User: The target is a phenylacetic acid degradation protein from Sphingomonadales, possibly one domain of it: MRDQMADKIDLATFNFGQRGHTDELGLRFVAQGDDWAELAFDYDPKLAMNSDIGILASGPIISLIDTVSGAAIIARNNRFRPMATLDLRIDYMRAATPGRSINARATCYRVARNIAFVRCEAHDGDPDDPVASAMASFFFTAD
The starting minibinder is: SSFFFFAFLPDFLDFFDAGAPESVRIRNDIRRDPDGGFRVTQTVRVRYRGRDYVFVRSKYFRR

Co-folded model of the target and the binder:
Amino acid sequence: MRDQMADKIDLATFNFGQRGHTDELGLRFVAQGDDWAELAFDYDPKLAMNSDIGILASGPIISLIDTVSGAAIIARNNRFRPMATLDLRIDYMRAATPGRSINARATCYRVARNIAFVRCEAHDGDPDDPVASAMASFFFTAD
Amino acid sequence: SSFFFFAFLPDFLDFFDAGAPESVRIRNDIRRDPDGGFRVTQTVRVRYRGRDYVFVRSKYFRR
């Protein structure tokens, strides 16, 4: 008897760098599960151009969190639905360490009819020492 | 099919260049116009070095 499980959507094939604020980050896929996704970007001095000591601007980490949160929703739904960020709250614990890659993992923990809910943490090498923690909700704009 | 997440983050967040903010909150108020498109009013609240900064912008998206 053949296994009848539905195929999982493969987030590794997605181009996460096709949106405006993410075009120059070089976002790369790291991993996915049933209700979560992980993306990363590598350190590039141009992402810290406004800092004399190489500290990343806040924008790159926000873009990573927004993108990986949407990816987690796609993983949980096991299909893409067009969506928009409804609310995104980020608390920063500290500045990221210059020269390190940033990883973020998001988990979609609830999907209602038109709204999905996500939690996310970002870190610069140690998942137990996050740089930022976030909660988000997304609105589905089409079926 | 195009893939997108819709936060349309403002370029002015790079204005806070000497370290991380304490927090950022982005809220989108999404209204459907009579013509079927979406009007999004985005409010961004940044707490940076103990001060609050609020930015508001609107954008229209066709269906």
How does it sit?

Reply: The binder's first strand pairs with a target strand, with backbone hydrogen bonds from Glu22, Val24, Ile26 and Asn28 to target Tyr92, Ile90, Leu88 and Leu86. Binder Arg25 and Arg27 form salt bridges with target Asp87. In an earlier loop, binder Phe5 rests on target Met83, and Leu9 on target His21, Ile62 and Ser63. All structures and outcomes here are predictions, untested by experiment.

User: Is the F5M, N28V variant better, worse or a tie?

Reply: Far worse in predicted binding. Binder residue 5 moves from target Met83 to Asp66 as the pose shifts. Val28 keeps the strand pairing but cannot make asparagine's side-chain hydrogen bond to the backbone of target Thr85. Either change could be responsible. The starting design remains the template, meaning the best so far.

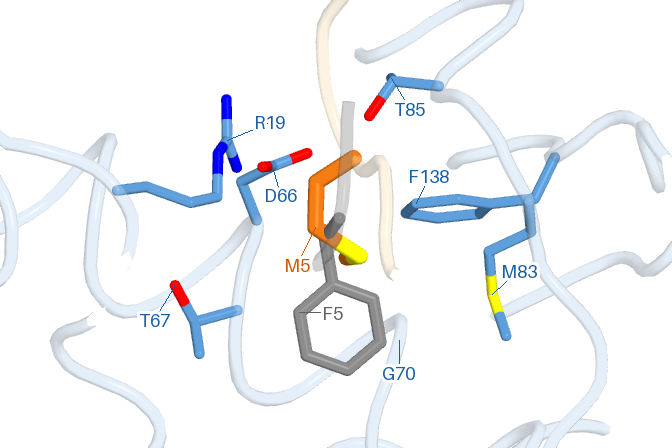
F5M near target Asp66 and Met83, with the old side chain gray, the new one orange and target residues blue. These views use one predicted model apiece and draw its polar contacts as dashes; the description keeps to bonds found in a majority of the models.

User: Does F3Y with L13A weaken or strengthen the grip?

Reply: Neither, the predicted grip is essentially unchanged. In a shifted pose, Tyr3 settles against target Phe14 and Phe80, whereas Phe3 only grazes Arg19 and Phe80. Binder residue 13 loses its backbone hydrogen bond to target Ser58, so gain and loss may cancel. Neither change is kept.

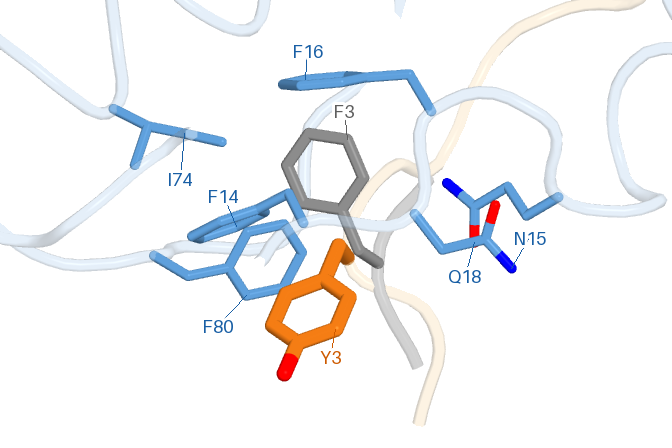
F3Y with target Phe14, Ile74 and Phe80.

User: The D17G, E22D variant and the template bind about equally. True or false?

Reply: True, as modelled, so the template stays. Gly17 gives up most of Asp17's contact with target Asn50. Asp22 pairs with target Tyr92 just as Glu22 does, through backbone atoms that a shorter side chain leaves intact.

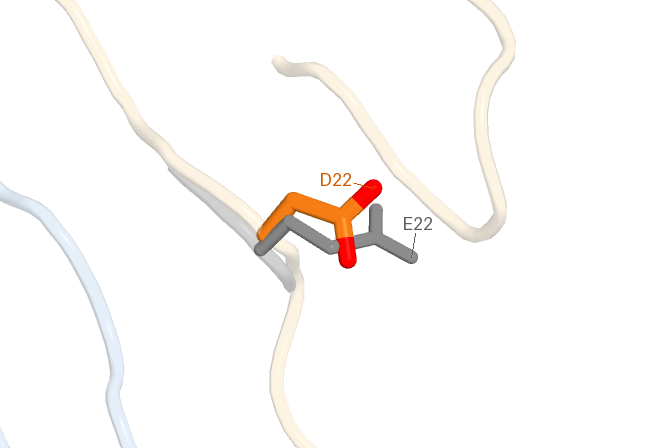
E22D, with no target residue close enough to draw.

User: What's the verdict on E22Y with R25K?

Reply: Unfavourable, with weaker predicted binding. Tyr22 adds a hydrogen bond to target Ser58 and lies against Tyr92. Lys25 still touches target Arg89 but lacks arginine's salt bridge to Asp87, and nearby binder Ala20 and Pro21 lose contacts. The lost bridge or the added bulk could be the cost.

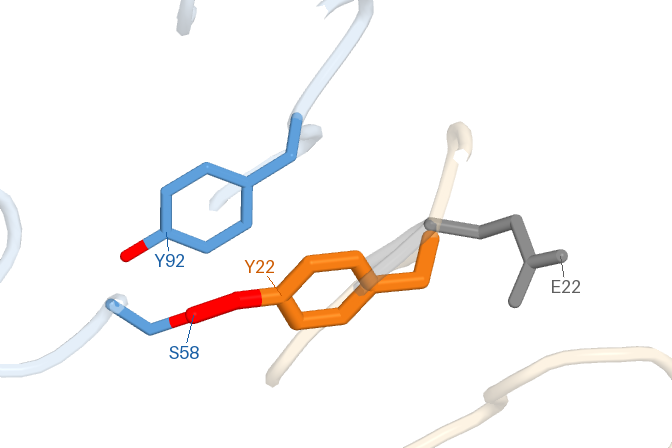
E22Y with target Ser58 and Tyr92.

User: Should I prioritize L13W when choosing binders to make?

Reply: There is no particular reason to, as expected binding is about the same. Trp13 trades a backbone hydrogen bond to target Ser58 for contact with Gly59, while binder Leu9 leaves target Ile62. The larger ring brings no apparent net gain and is not kept.

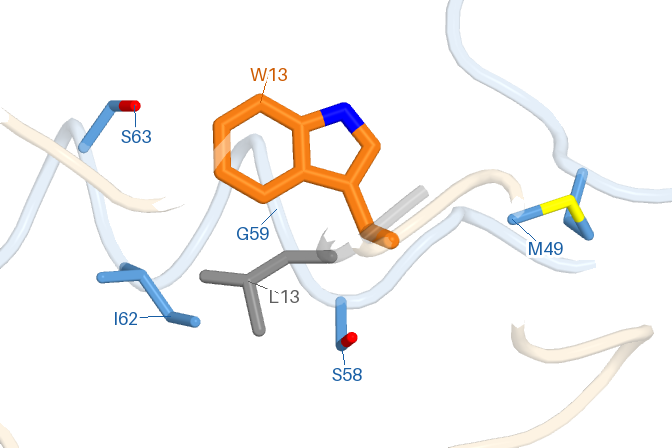
L13W with target Ser58, Gly59 and Ile62.

User: How would you tag F6L with E22G: better, worse or tie?

Reply: Better in predicted binding. Where Phe6 only brushes the target, Leu6 nestles against target His21, Asp66 and Thr85 and hydrogen bonds to them through its backbone. The pose shifts, binder Phe5 pairs with the backbone of target Thr85, and Gly22 retains the pairing with target Tyr92. The smaller leucine may let the loop sit closer, though the credit cannot be divided. Both changes enter the template.

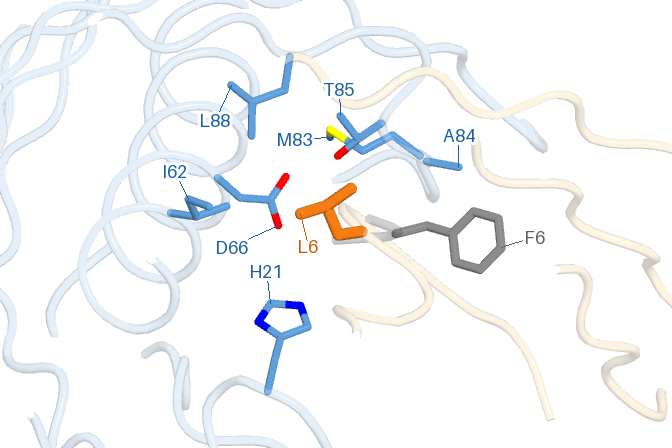
F6L with target His21, Asp66 and Thr85.

User: Does L13G with R27I tighten or loosen the new template's hold?

Reply: It is predicted to loosen it. Binder Leu13 now leans on target Ile62, a hydrophobic contact that glycine cannot supply. Ile27, like Arg27 in this template, hardly reaches target Leu86 and Asp87. That points toward position 13, but the changes come together and the pose moves.

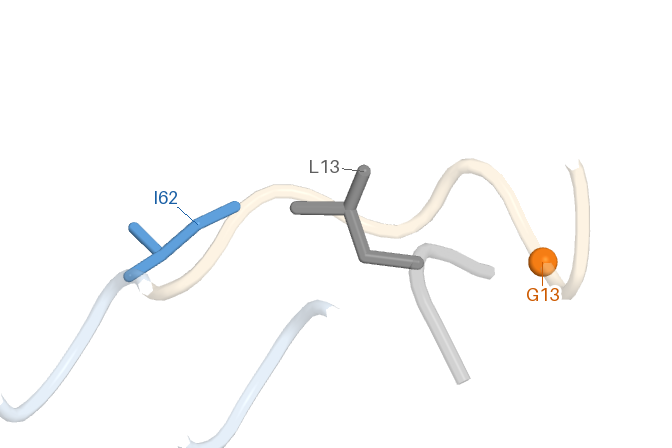
L13G with target Ile62.

User: True or false: F4N binds about as well as the template?

Reply: False, its computed binding is worse. Phe4 lies against target Gln18, whereas Asn4 merely skims Asp66. Neighbouring binder Phe5 loses contact with target Thr67 and Gly70 and its backbone pairing with Met83, suggesting that the ring at position 4 helps seat the loop.

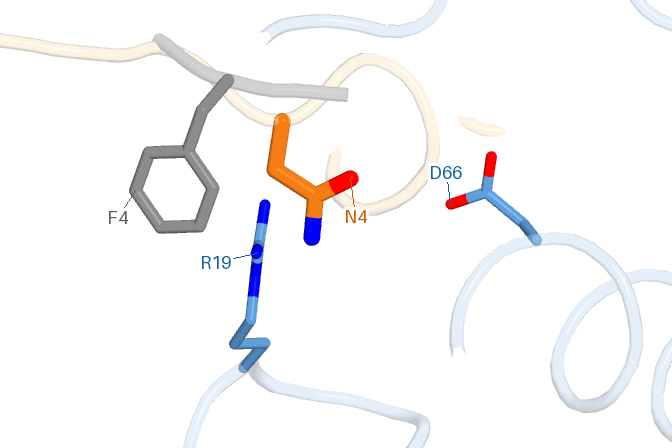
F4N near target Arg19 and Asp66, with the old binder laid onto the new pose.

User: And the verdict on G22M?

Reply: Unfavourable, since modelled binding falls. Met22 keeps the backbone bond to target Tyr92 and adds packing there, while binder Leu6 stops resting on target His21. These contacts do not clearly explain the drop. Glycine's flexibility may suit the start of the strand.

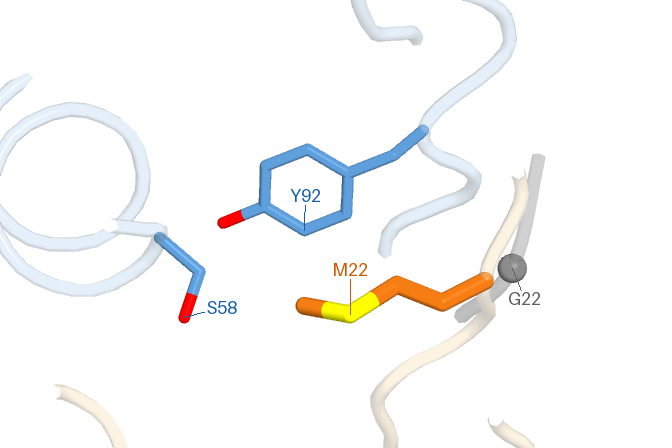
G22M with target Ser58 and Tyr92.

User: Should F5Y with A18V be a priority?

Reply: No, predicted binding falls. Phe5 fits among target Thr67, Gly70, Met83 and Phe138, but Tyr5 retains only the backbone pairing with Met83. Val18 preserves alanine's contacts with target Leu56 and Tyr92 and adds Ser58. A hydroxyl fitting poorly in a largely nonpolar site is a plausible cause, though it is not tested alone.

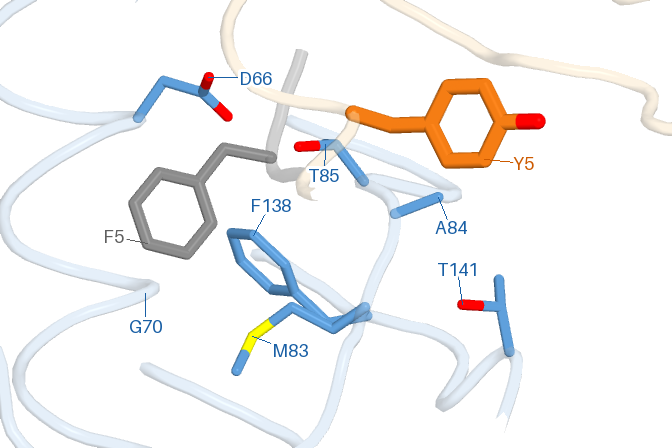
F5Y with target Gly70, Met83 and Phe138.

User: Better, worse or tie for I26A?

Reply: Far worse, by prediction. The backbone bond to target Leu88 survives, yet binder Phe5 comes away from target Thr67, Gly70 and Met83. Residue 26's own contacts do not explain this. Branched, hydrophobic isoleucine favors strands and may support the fold that positions the loop.

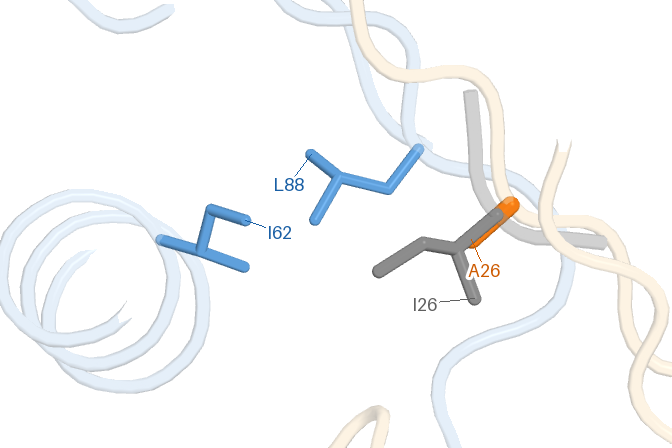
I26A with target Ile62 and Leu88.

User: Does A18T with P21E strengthen or weaken the grip?

Reply: Neither, the modelled grip is much the same. Thr18 adds a hydrogen bond to the backbone of target Leu56, and Glu21 meets target Met93 more fully than proline does. However, the pose shifts and binder Phe5 loses its pairing with target Thr85 and contact with Phe138, perhaps offsetting those gains. The template stays.

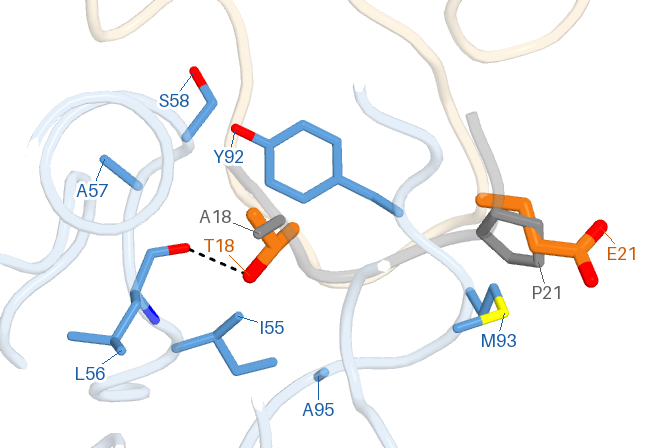
A18T and P21E with target Leu56, Tyr92 and Met93.

User: L9E and the template bind about equally. True or false?

Reply: False, the variant is expected to bind worse. Leu9 sits against target His21, Gly59 and Ile62, while Glu9 finds no lasting contact, and binder Phe3 and Phe5 lose contacts too. Burying a charge on this largely nonpolar patch is probably costly.

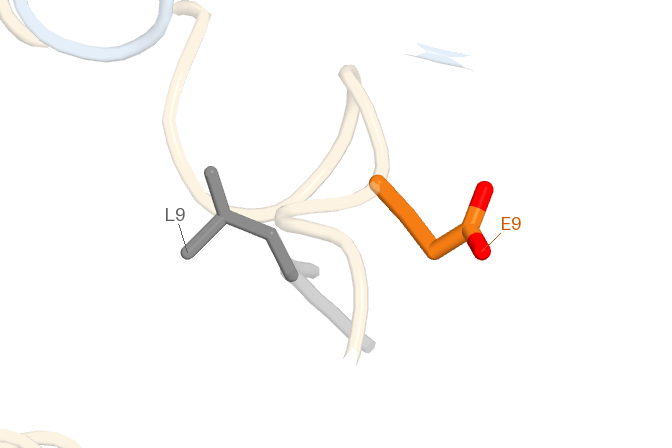
L9E, with the old binder laid onto the new pose and no target residue close enough to draw.

User: What's the verdict on F15P with G22P?

Reply: Very unfavourable, with far weaker predicted binding. Pro15 loses Phe15's contact with target Asn50, although Pro22 still pairs with target Tyr92. The pose shifts and binder Phe5 loses its backbone bond to target Met83. Proline could distort the helix at 15, the strand at 22, or both.

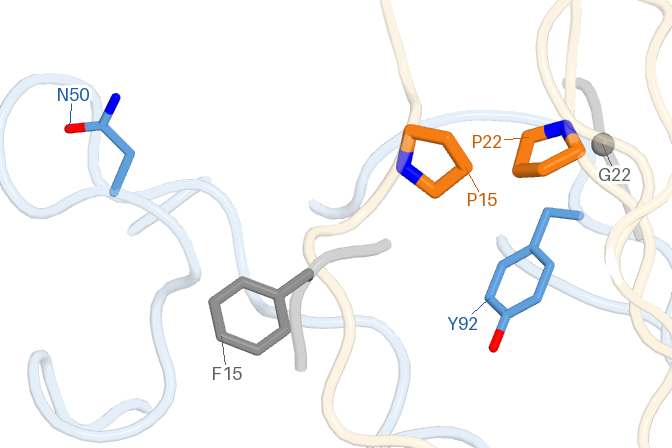
G22P and F15P with target Asn50 and Tyr92.

User: Should I prioritize A18P?

Reply: No, computed binding falls sharply. Ala18 hydrogen bonds to target Leu56, backbone to backbone. Pro18 touches target Met49, Ser58 and Tyr92 but loses that bond, probably because proline has no amide hydrogen to donate. Binder Asp14 also loses its backbone bond to target Asn50.

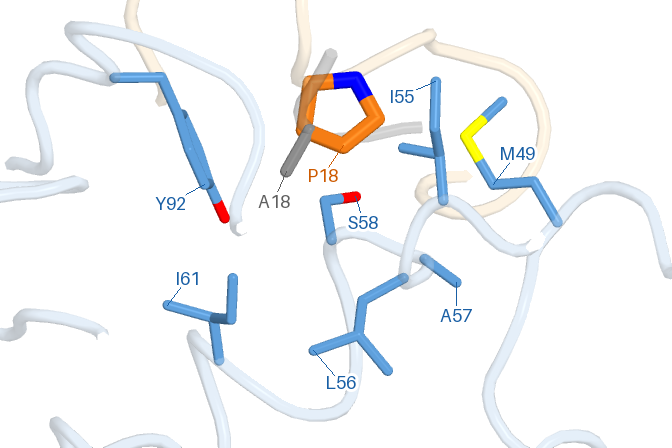
A18P with target Met49, Leu56, Ser58 and Tyr92.

User: Which tag fits F3L: better, worse or tie?

Reply: Better in predicted binding, and it joins the template. Leu3 touches target Ala84 just as Phe3 does, so the local contact does not explain the gain. Elsewhere, binder Asn28 and Ile30 gain packing against target Leu86, and Phe38 against target Thr141, while Leu6 eases off target His21. The smaller side chain may let the binder's strands settle closer.

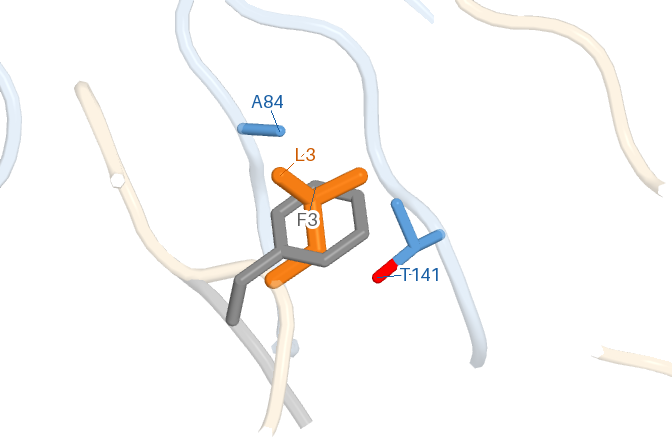
F3L with target Ala84 and Thr141.

User: Which design is best overall, and what does this target want?

Reply: The best carries F3L, F6L and E22G: SSLFFLAFLPDFLDFFDAGAPGSVRIRNDIRRDPDGGFRVTQTVRVRYRGRDYVFVRSKYFRR

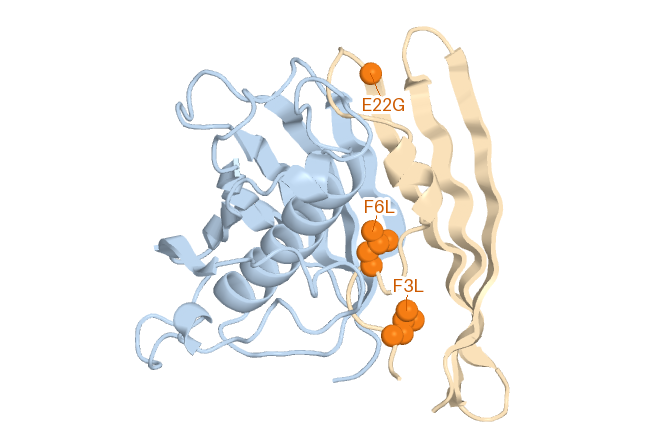
The final complex, with the target pale blue, the binder pale orange and side chains that differ from the start as orange spheres.

It is predicted to bind far better than the start, with a confidently modelled interface. The predictions favor a binder strand paired along target Leu86 to Tyr92, with glycine at 22 and isoleucine at 26. The best design also retains Val24 against target Ile62, Arg25 bridging to target Asp87 and Asn28 bonding to target Thr85, though none is tested alone.

In the binder's opening loop, they favor leucine at 3, phenylalanine at 4 and a hydrophobic leucine at 9 against target Ile62. Paired changes also support Phe5 beside target Met83 and Phe138, and Leu6 beside target Asp66 and Thr85. Binder position 18 appears to need a backbone free to bond with target Leu56, as alanine and threonine allow.

The predictions argue against proline at 18 or at 15 and 22 together, methionine at 22, polar replacements at 4 or 9, and trimming Ile26. Extra contacts elsewhere seem to offer little when they unseat binder Phe5.